The target is a YbaB/EbfC family DNA-binding protein from Microbacterium. The site spans several strands, their adjoining loops and the end of a helix near the C-terminus.

Target sequence: MMGEQATLLERMQLLQEQGVALQEQLRASRREVEREISAYVGTEAVQVTVSLTETGFPAELEIHGPAKDRSAAEYTAAVNTAFLVTQATGAALPIEASRAIIAAVTSGEEPPSLTISDDFGQLAVTASFGSVRSVHLEDQWVRSCSDRVLAEEILRVAQQAAKASDTFHRFE

Starting antibody Fv: VH: QVQLQESGPGLVKPSETLSLTCTVSGYLKLPFPEDNWIRQPFGKGLEWMGYISYSGSTNFNPSLKNRVTISRDTSKNQFSLKLSSVTAADTAVYYCARSKNTLTMDYWGQGTTVTVSS VL: DIQMTQSPSSLSASVGDRVTITCRASQDINILINWYQQKPGKAPKLLIYYNDNLASGVPSRFSGSGSGTDYTFTISSLQPEDIATYFCQQIYRYPATFGGGTKLEIK

Nothing here is measured: structures and binding outcomes alike are computed. Binder residues are marked heavy or light and numbered sequentially along each chain; unmarked residues are the target's. Each mutant is built on the incumbent, the best design so far, and its mutations carry forward only if it becomes the new incumbent.

Q: Heavy Lys100, in CDR-H3, forms a salt bridge with Asp119. Is heavy Lys100 to Tyr harmful or helpful?

A: Very harmful, the prediction suggests. No reliable pose emerges, plausibly because a neutral ring cannot replace the charge pairing.

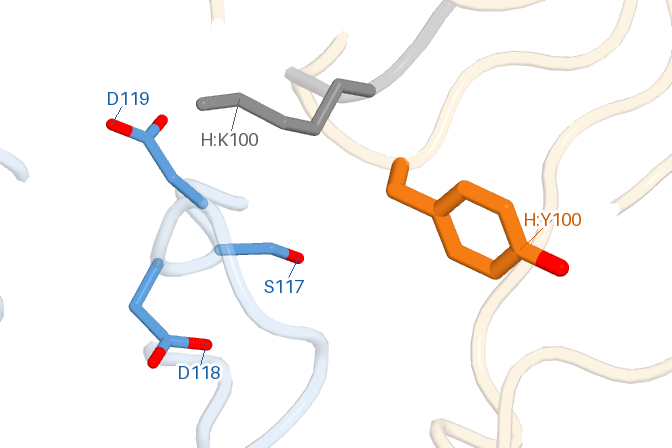
Heavy Lys100 to Tyr, with the old side chain gray, the new one orange and target Ser117, Asp118 and Asp119 blue. These views use one predicted model apiece and draw its polar contacts as dashes; a bond that most other predictions lack is treated as absent in the text.

Q: Heavy Thr102 touches Leu114 and hydrogen-bonds to the Thr115 backbone; light Tyr92 grazes Thr167 through Arg170, and light Tyr94 has no steady partner. Does a mutant with heavy Thr102 to Val, light Tyr92 to Val and light Tyr94 to Asn bind more tightly?

A: No; predicted binding is far weaker, and placement is uncertain. Losing the threonine hydroxyl may matter, but no mutation is isolated.

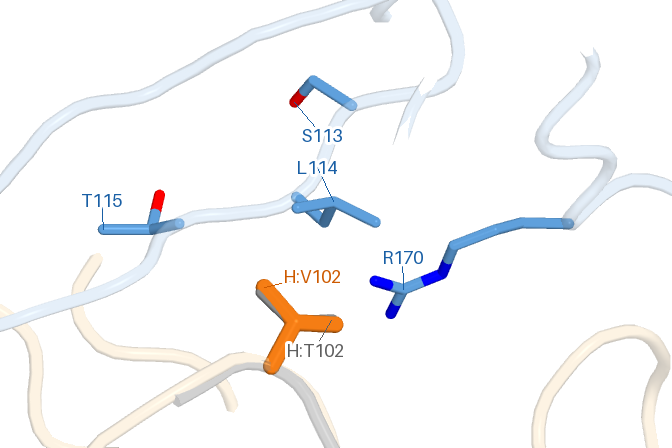
Heavy Thr102 to Val, overlaid on the earlier pose near Leu114 and Thr115.

Q: Heavy Phe32 rests against Thr115, Ala124 and His136. Light Asn30 hydrogen-bonds to Thr167, light Arg93 grazes His169 and Phe171, and light Tyr94 is unengaged. Verdict on heavy Phe32 to Trp, light Asn30 to Ser, light Arg93 to Leu and light Tyr94 to Asn?

A: Beneficial, as modelled, making this the incumbent. Heavy Trp32 spans Gln122 through Ala124 and His136 through Glu138. Light Ser30 meets Thr167, light Leu93 meets Arg170 and light Asn94 meets Phe171, although light Asp52 loses its salt bridge to Lys163. The broad indole may cover the strands better, but credit belongs to the set.

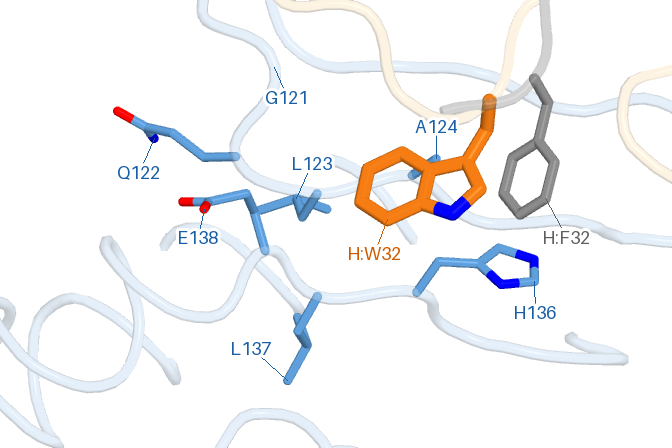
Heavy Phe32 to Trp beside Gln122, Ala124, His136 and Glu138.

Q: Heavy Tyr54 hydrogen-bonds to Thr126 and His136, heavy Lys100 holds Ser117 and Asp119, and heavy Asn59 and light Asn94 touch Phe171. Is binding worse with heavy Tyr54 to His, heavy Asn59 to Tyr, heavy Lys100 to Val and light Asn94 to Tyr?

A: Yes, it is predicted to be far worse, with no dependable pose. Removing the Asp119 salt bridge is again a suspect.

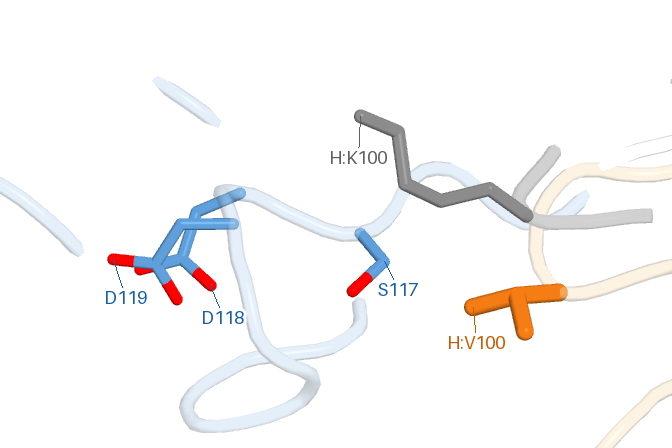
Heavy Lys100 to Val near Ser117, Asp118 and Asp119.

Q: Heavy Leu30 grazes Ser117, heavy Tyr54 engages Thr115, Thr126 and His136, heavy Asn59 touches Phe171, and light Tyr50 lies against Ile116 and Ala164. Do heavy Leu30 to Phe, heavy Tyr54 to Phe, heavy Asn59 to Gly and light Tyr50 to Phe disrupt association?

A: Yes, modelled association suffers badly. Light Phe50 keeps its contacts and heavy Phe30 reaches Gly121, but heavy Phe54 makes no hydrogen bonds, heavy Gly59 disengages and heavy Lys29 loses its Glu138 salt bridge. The polar losses may outweigh the new packing.

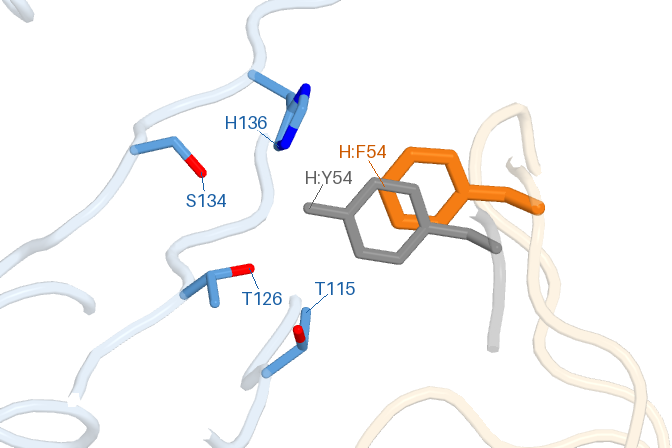
Heavy Tyr54 to Phe beside Thr115, Thr126 and His136.

Q: Heavy Trp32 covers the patch around Ala124 and His136, while light Asn51 and light Pro95 make no lasting contact. Is combining heavy Trp32 to His, light Asn51 to Asp and light Pro95 to Ser harmful or helpful?

A: Helpful, by prediction, and this mutant becomes the incumbent. None of the new residues steadily touches the target. The pose shifts, bringing heavy Leu30 onto Gly121, Leu123 and His136 and breaking the Glu138 salt bridge. The contacts do not clearly explain the gain.

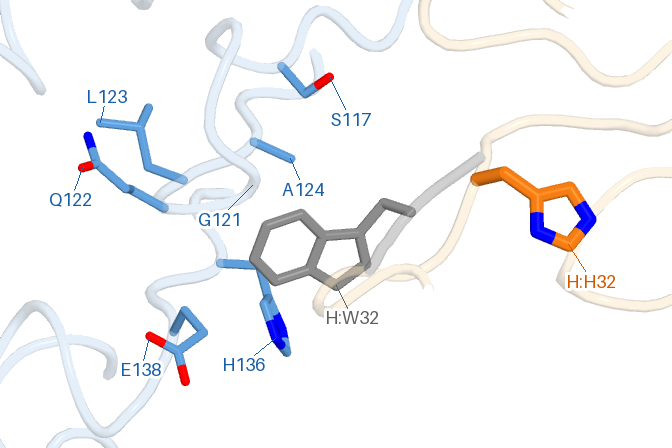
Heavy Trp32 to His near Gln122, Ala124 and His136.

Q: Heavy Pro31 touches His136, heavy Thr102 holds Leu114 and Thr115, and light Tyr49, in the framework, brushes Gln160. Is binding tighter with heavy Pro31 to Phe, heavy Thr102 to Val and light Tyr49 to Trp?

A: No; computed binding is much weaker, without a settled pose. Valine again removes the hydroxyl beside Thr115, though either enlarged side chain could also interfere.

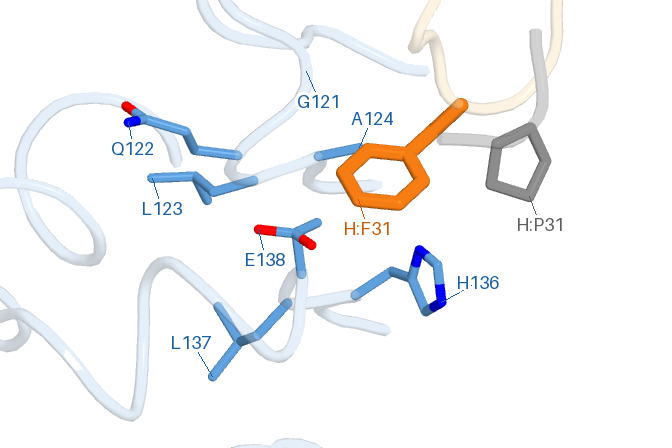
Heavy Pro31 to Phe near Gly121, His136 and Glu138.

Q: Light Leu93, in CDR-L3, now nestles against Pro112 and Phe129. Verdict on light Leu93 to Arg?

A: Detrimental, as predicted. Arginine finds no stable partner, and light Asn94 loses its hydrogen bond to the Ser113 backbone. This nonpolar patch probably suits leucine better than a charged group.

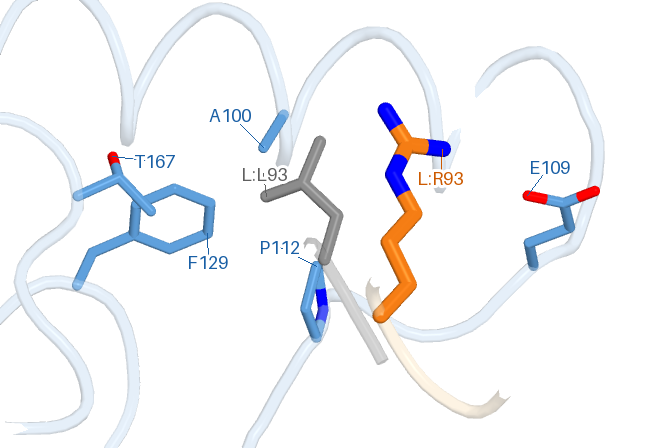
Light Leu93 to Arg near Pro112 and Phe129.

Q: Light Ser30 hydrogen-bonds to His169 and the Thr167 backbone, light Leu93 contacts Pro112 and Phe129, and light Asn94 bonds to Ser113. Is binding worse with light Ser30 to Pro, light Leu93 to Arg and light Asn94 to Tyr?

A: No, it is predicted to be about equivalent, so the incumbent stays. Light Pro30 touches Arg170 and Glu172, light Arg93 forms a salt bridge with Glu172, and light Tyr94 keeps the Ser113 bond while adding Phe168 and His169. These contacts may offset the leucine's loss.

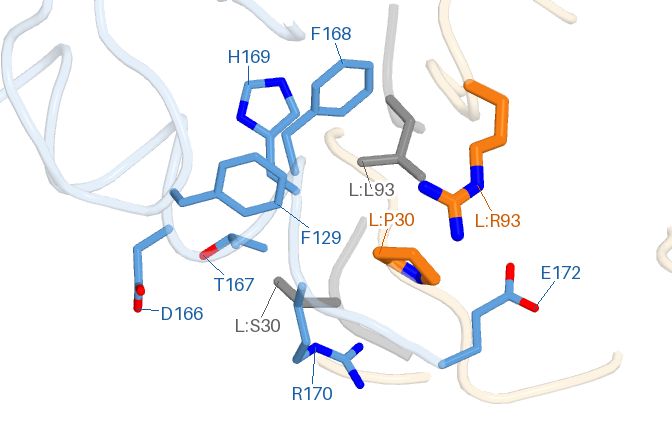
Light Ser30 to Pro and light Leu93 to Arg near Phe129, Arg170 and Glu172.

Q: Heavy Pro31 meets His136, and heavy Asn101 lies against Ile116 while bonding to the Ser117 backbone. Light Ser30 holds Thr167 and His169; light Leu93 touches Pro112 and Phe129. Do heavy Pro31 to Tyr, heavy Asn101 to Phe, light Ser30 to Ala and light Leu93 to Ile disrupt association?

A: Yes, severe disruption is predicted, leaving no trustworthy pose. Phenylalanine and alanine cannot supply the old side-chain hydrogen bonds, which may contribute.

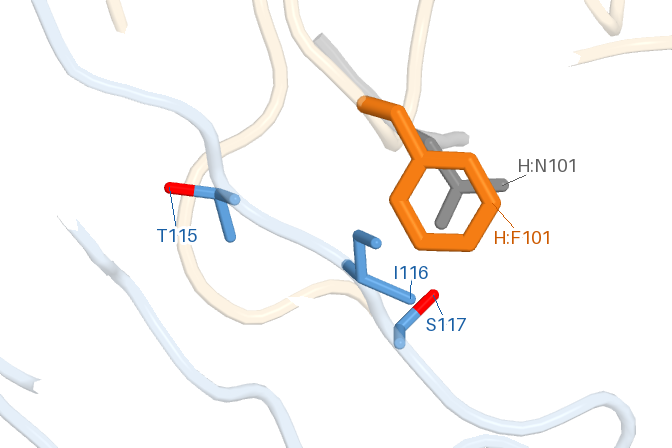
Heavy Asn101 to Phe, overlaid on the earlier pose near Ile116 and Ser117.

Q: Heavy Pro33 grazes Thr115, heavy Ser57 hydrogen-bonds to Glu110, light Ser30 bonds to Thr167 and His169, and light Leu32 touches Ala164. Is combining heavy Pro33 to Tyr, heavy Ser57 to Asp, light Ser30 to Asp and light Leu32 to Met harmful or helpful?

A: Very harmful, as computed, and the pose is unresolved. The new carboxylates might be repelled by Glu110 and Asp166.

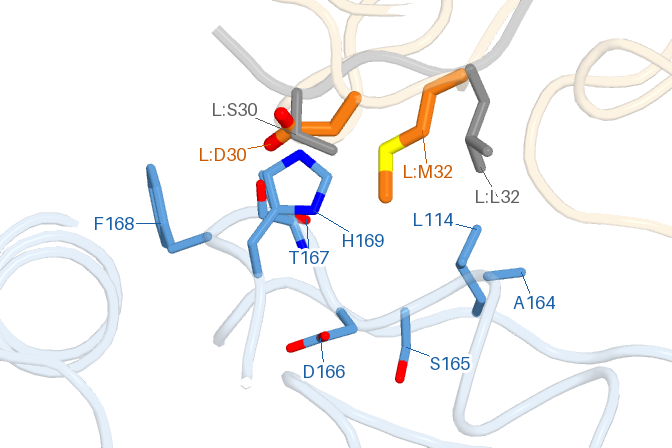
Light Ser30 to Asp and light Leu32 to Met, overlaid on the earlier pose near Ala164, Asp166 and Thr167.

Q: Heavy Leu30 contacts Gly121 through Leu123, His136 and Glu138; light Tyr92 rests on Thr167, and light Asn94 bonds to Ser113. Is binding tighter with heavy Leu30 to Trp, light Tyr92 to Leu and light Asn94 to Lys?

A: No; it is expected to be far weaker. Heavy Trp30 adds Leu137 and a bond to the Gly121 backbone, but both mutated light residues disengage and light Leu93 leaves Phe129. Extra heavy-chain contact seemingly cannot repay a loosened CDR-L3.

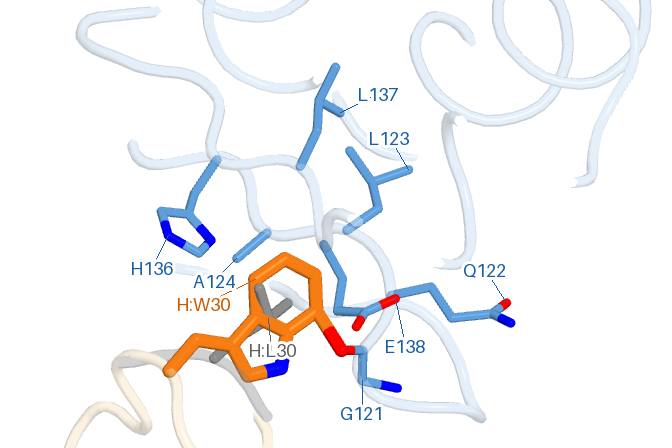
Heavy Leu30 to Trp beside Gly121, His136 and Leu137.

Q: Heavy Lys29 touches Glu138, light Ser30 holds Thr167 and His169, light Tyr50 covers Ile116 and Ala164, and light Tyr92 meets Thr167. Verdict on heavy Lys29 to Leu, light Ser30 to Gln, light Tyr50 to Leu and light Tyr92 to Leu?

A: Strongly detrimental in the prediction, with no reliable placement. Lost aromatic packing and crowding near Thr167 are possible causes.

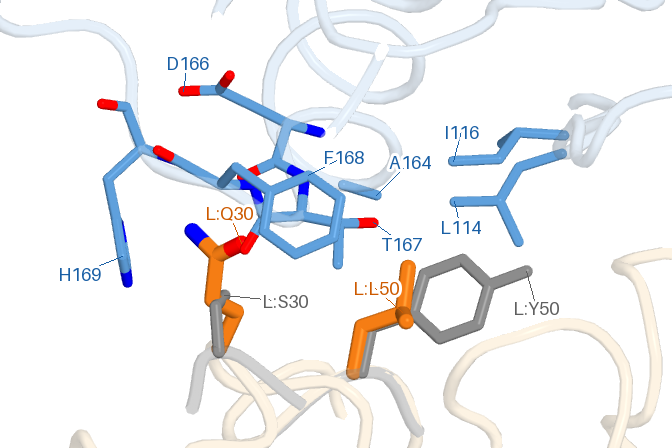
Light Ser30 to Gln and light Tyr50 to Leu, overlaid on the earlier pose near Ile116, Ala164 and Thr167.

Q: Light Leu93 sits against Pro112 and Phe129. Is the light Leu93 to Val mutant worse at binding?

A: Yes, far worse, as modelled. Valine makes no lasting contact, light Leu32 leaves Ala164, and light Asn94 loses Ser113. Being nonpolar seems insufficient without leucine's reach and shape.

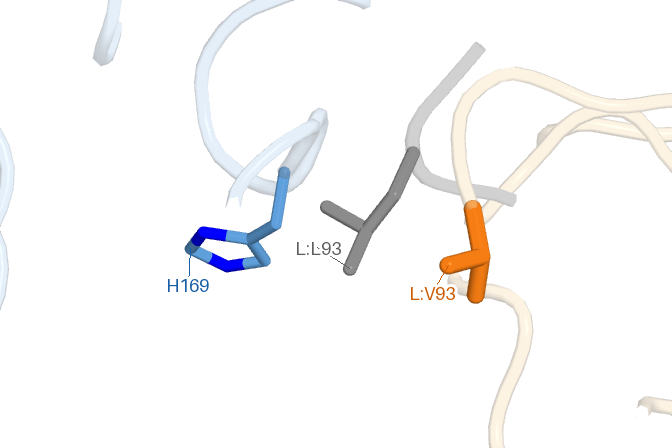
Light Leu93 to Val near His169, with the old binder overlaid on the new pose.

Q: Heavy His32 has no steady partner. Does heavy His32 to Trp disrupt association?

A: No, predicted association improves, giving a new incumbent. Tryptophan again covers Gln122 through Ala124 and His136 through Glu138. Heavy Lys29 regains its salt bridge, while heavy Leu30 gives up contacts. The larger ring probably fills a surface that histidine cannot, suggesting that the earlier gain came from light Asp51, light Ser95 or both.

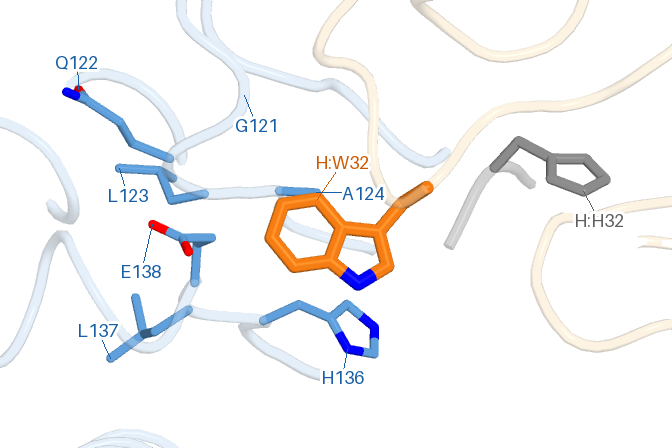
Heavy His32 to Trp beside Gln122, Ala124, His136 and Glu138.

Q: Heavy Trp32 covers that same patch, heavy Tyr54 engages Thr115 and His136, heavy Lys100 holds Ser117 and Asp119, and heavy Asn101 holds Ile116 and Ser117. Is combining heavy Trp32 to Phe, heavy Tyr54 to His, heavy Lys100 to Val and heavy Asn101 to Lys harmful or helpful?

A: Very harmful, by prediction. In a shifted pose, heavy Phe32 only skims Ser117 and heavy His54 disengages. Heavy Val100 keeps a backbone bond without the salt bridge, and heavy Lys101 keeps only Ile116. The losses probably add up.

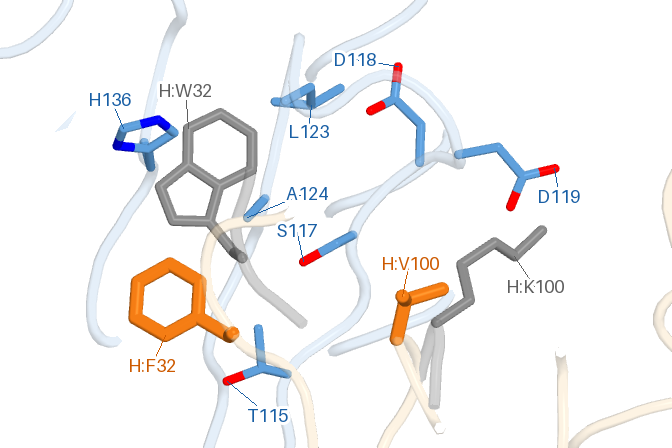
Heavy Trp32 to Phe and heavy Lys100 to Val near Ser117, Asp119, Ala124 and His136.

The best design, predicted to bind far better than the start and with a confidently modelled interface, carries heavy Phe32 to Trp, light Asn30 to Ser, light Asn51 to Asp, light Arg93 to Leu, light Tyr94 to Asn and light Pro95 to Ser.

Final sequence: VH: QVQLQESGPGLVKPSETLSLTCTVSGYLKLPWPEDNWIRQPFGKGLEWMGYISYSGSTNFNPSLKNRVTISRDTSKNQFSLKLSSVTAADTAVYYCARSKNTLTMDYWGQGTTVTVSS VL: DIQMTQSPSSLSASVGDRVTITCRASQDISILINWYQQKPGKAPKLLIYYDDNLASGVPSRFSGSGSGTDYTFTISSLQPEDIATYFCQQIYLNSATFGGGTKLEIK

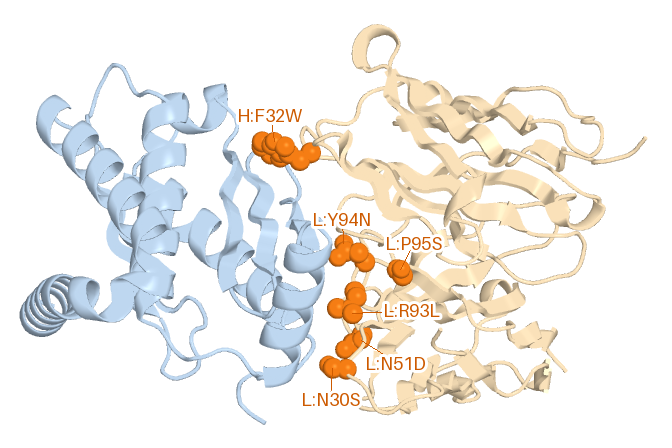
The final complex, with the target pale blue, the binder pale orange and side chains that differ from the start as orange spheres.

The predictions most directly favor a broad tryptophan at heavy 32 over Ala124 and His136, a positive lysine at heavy 100 facing Asp119, and leucine at light 93 against Pro112 and Phe129. With less certainty, since the evidence comes from combined mutations, they favor hydrogen-bonding side chains at heavy Tyr54, heavy Asn101, heavy Thr102, light Ser30 and light Asn94, packing from light Leu32, light Tyr50 and light Tyr92, and heavy Lys29 opposite Glu138. They argue against shortening light Leu93 or charging it without compensation, stripping polar groups from CDR-H3, and adding bulk elsewhere at the expense of CDR-L3 contacts.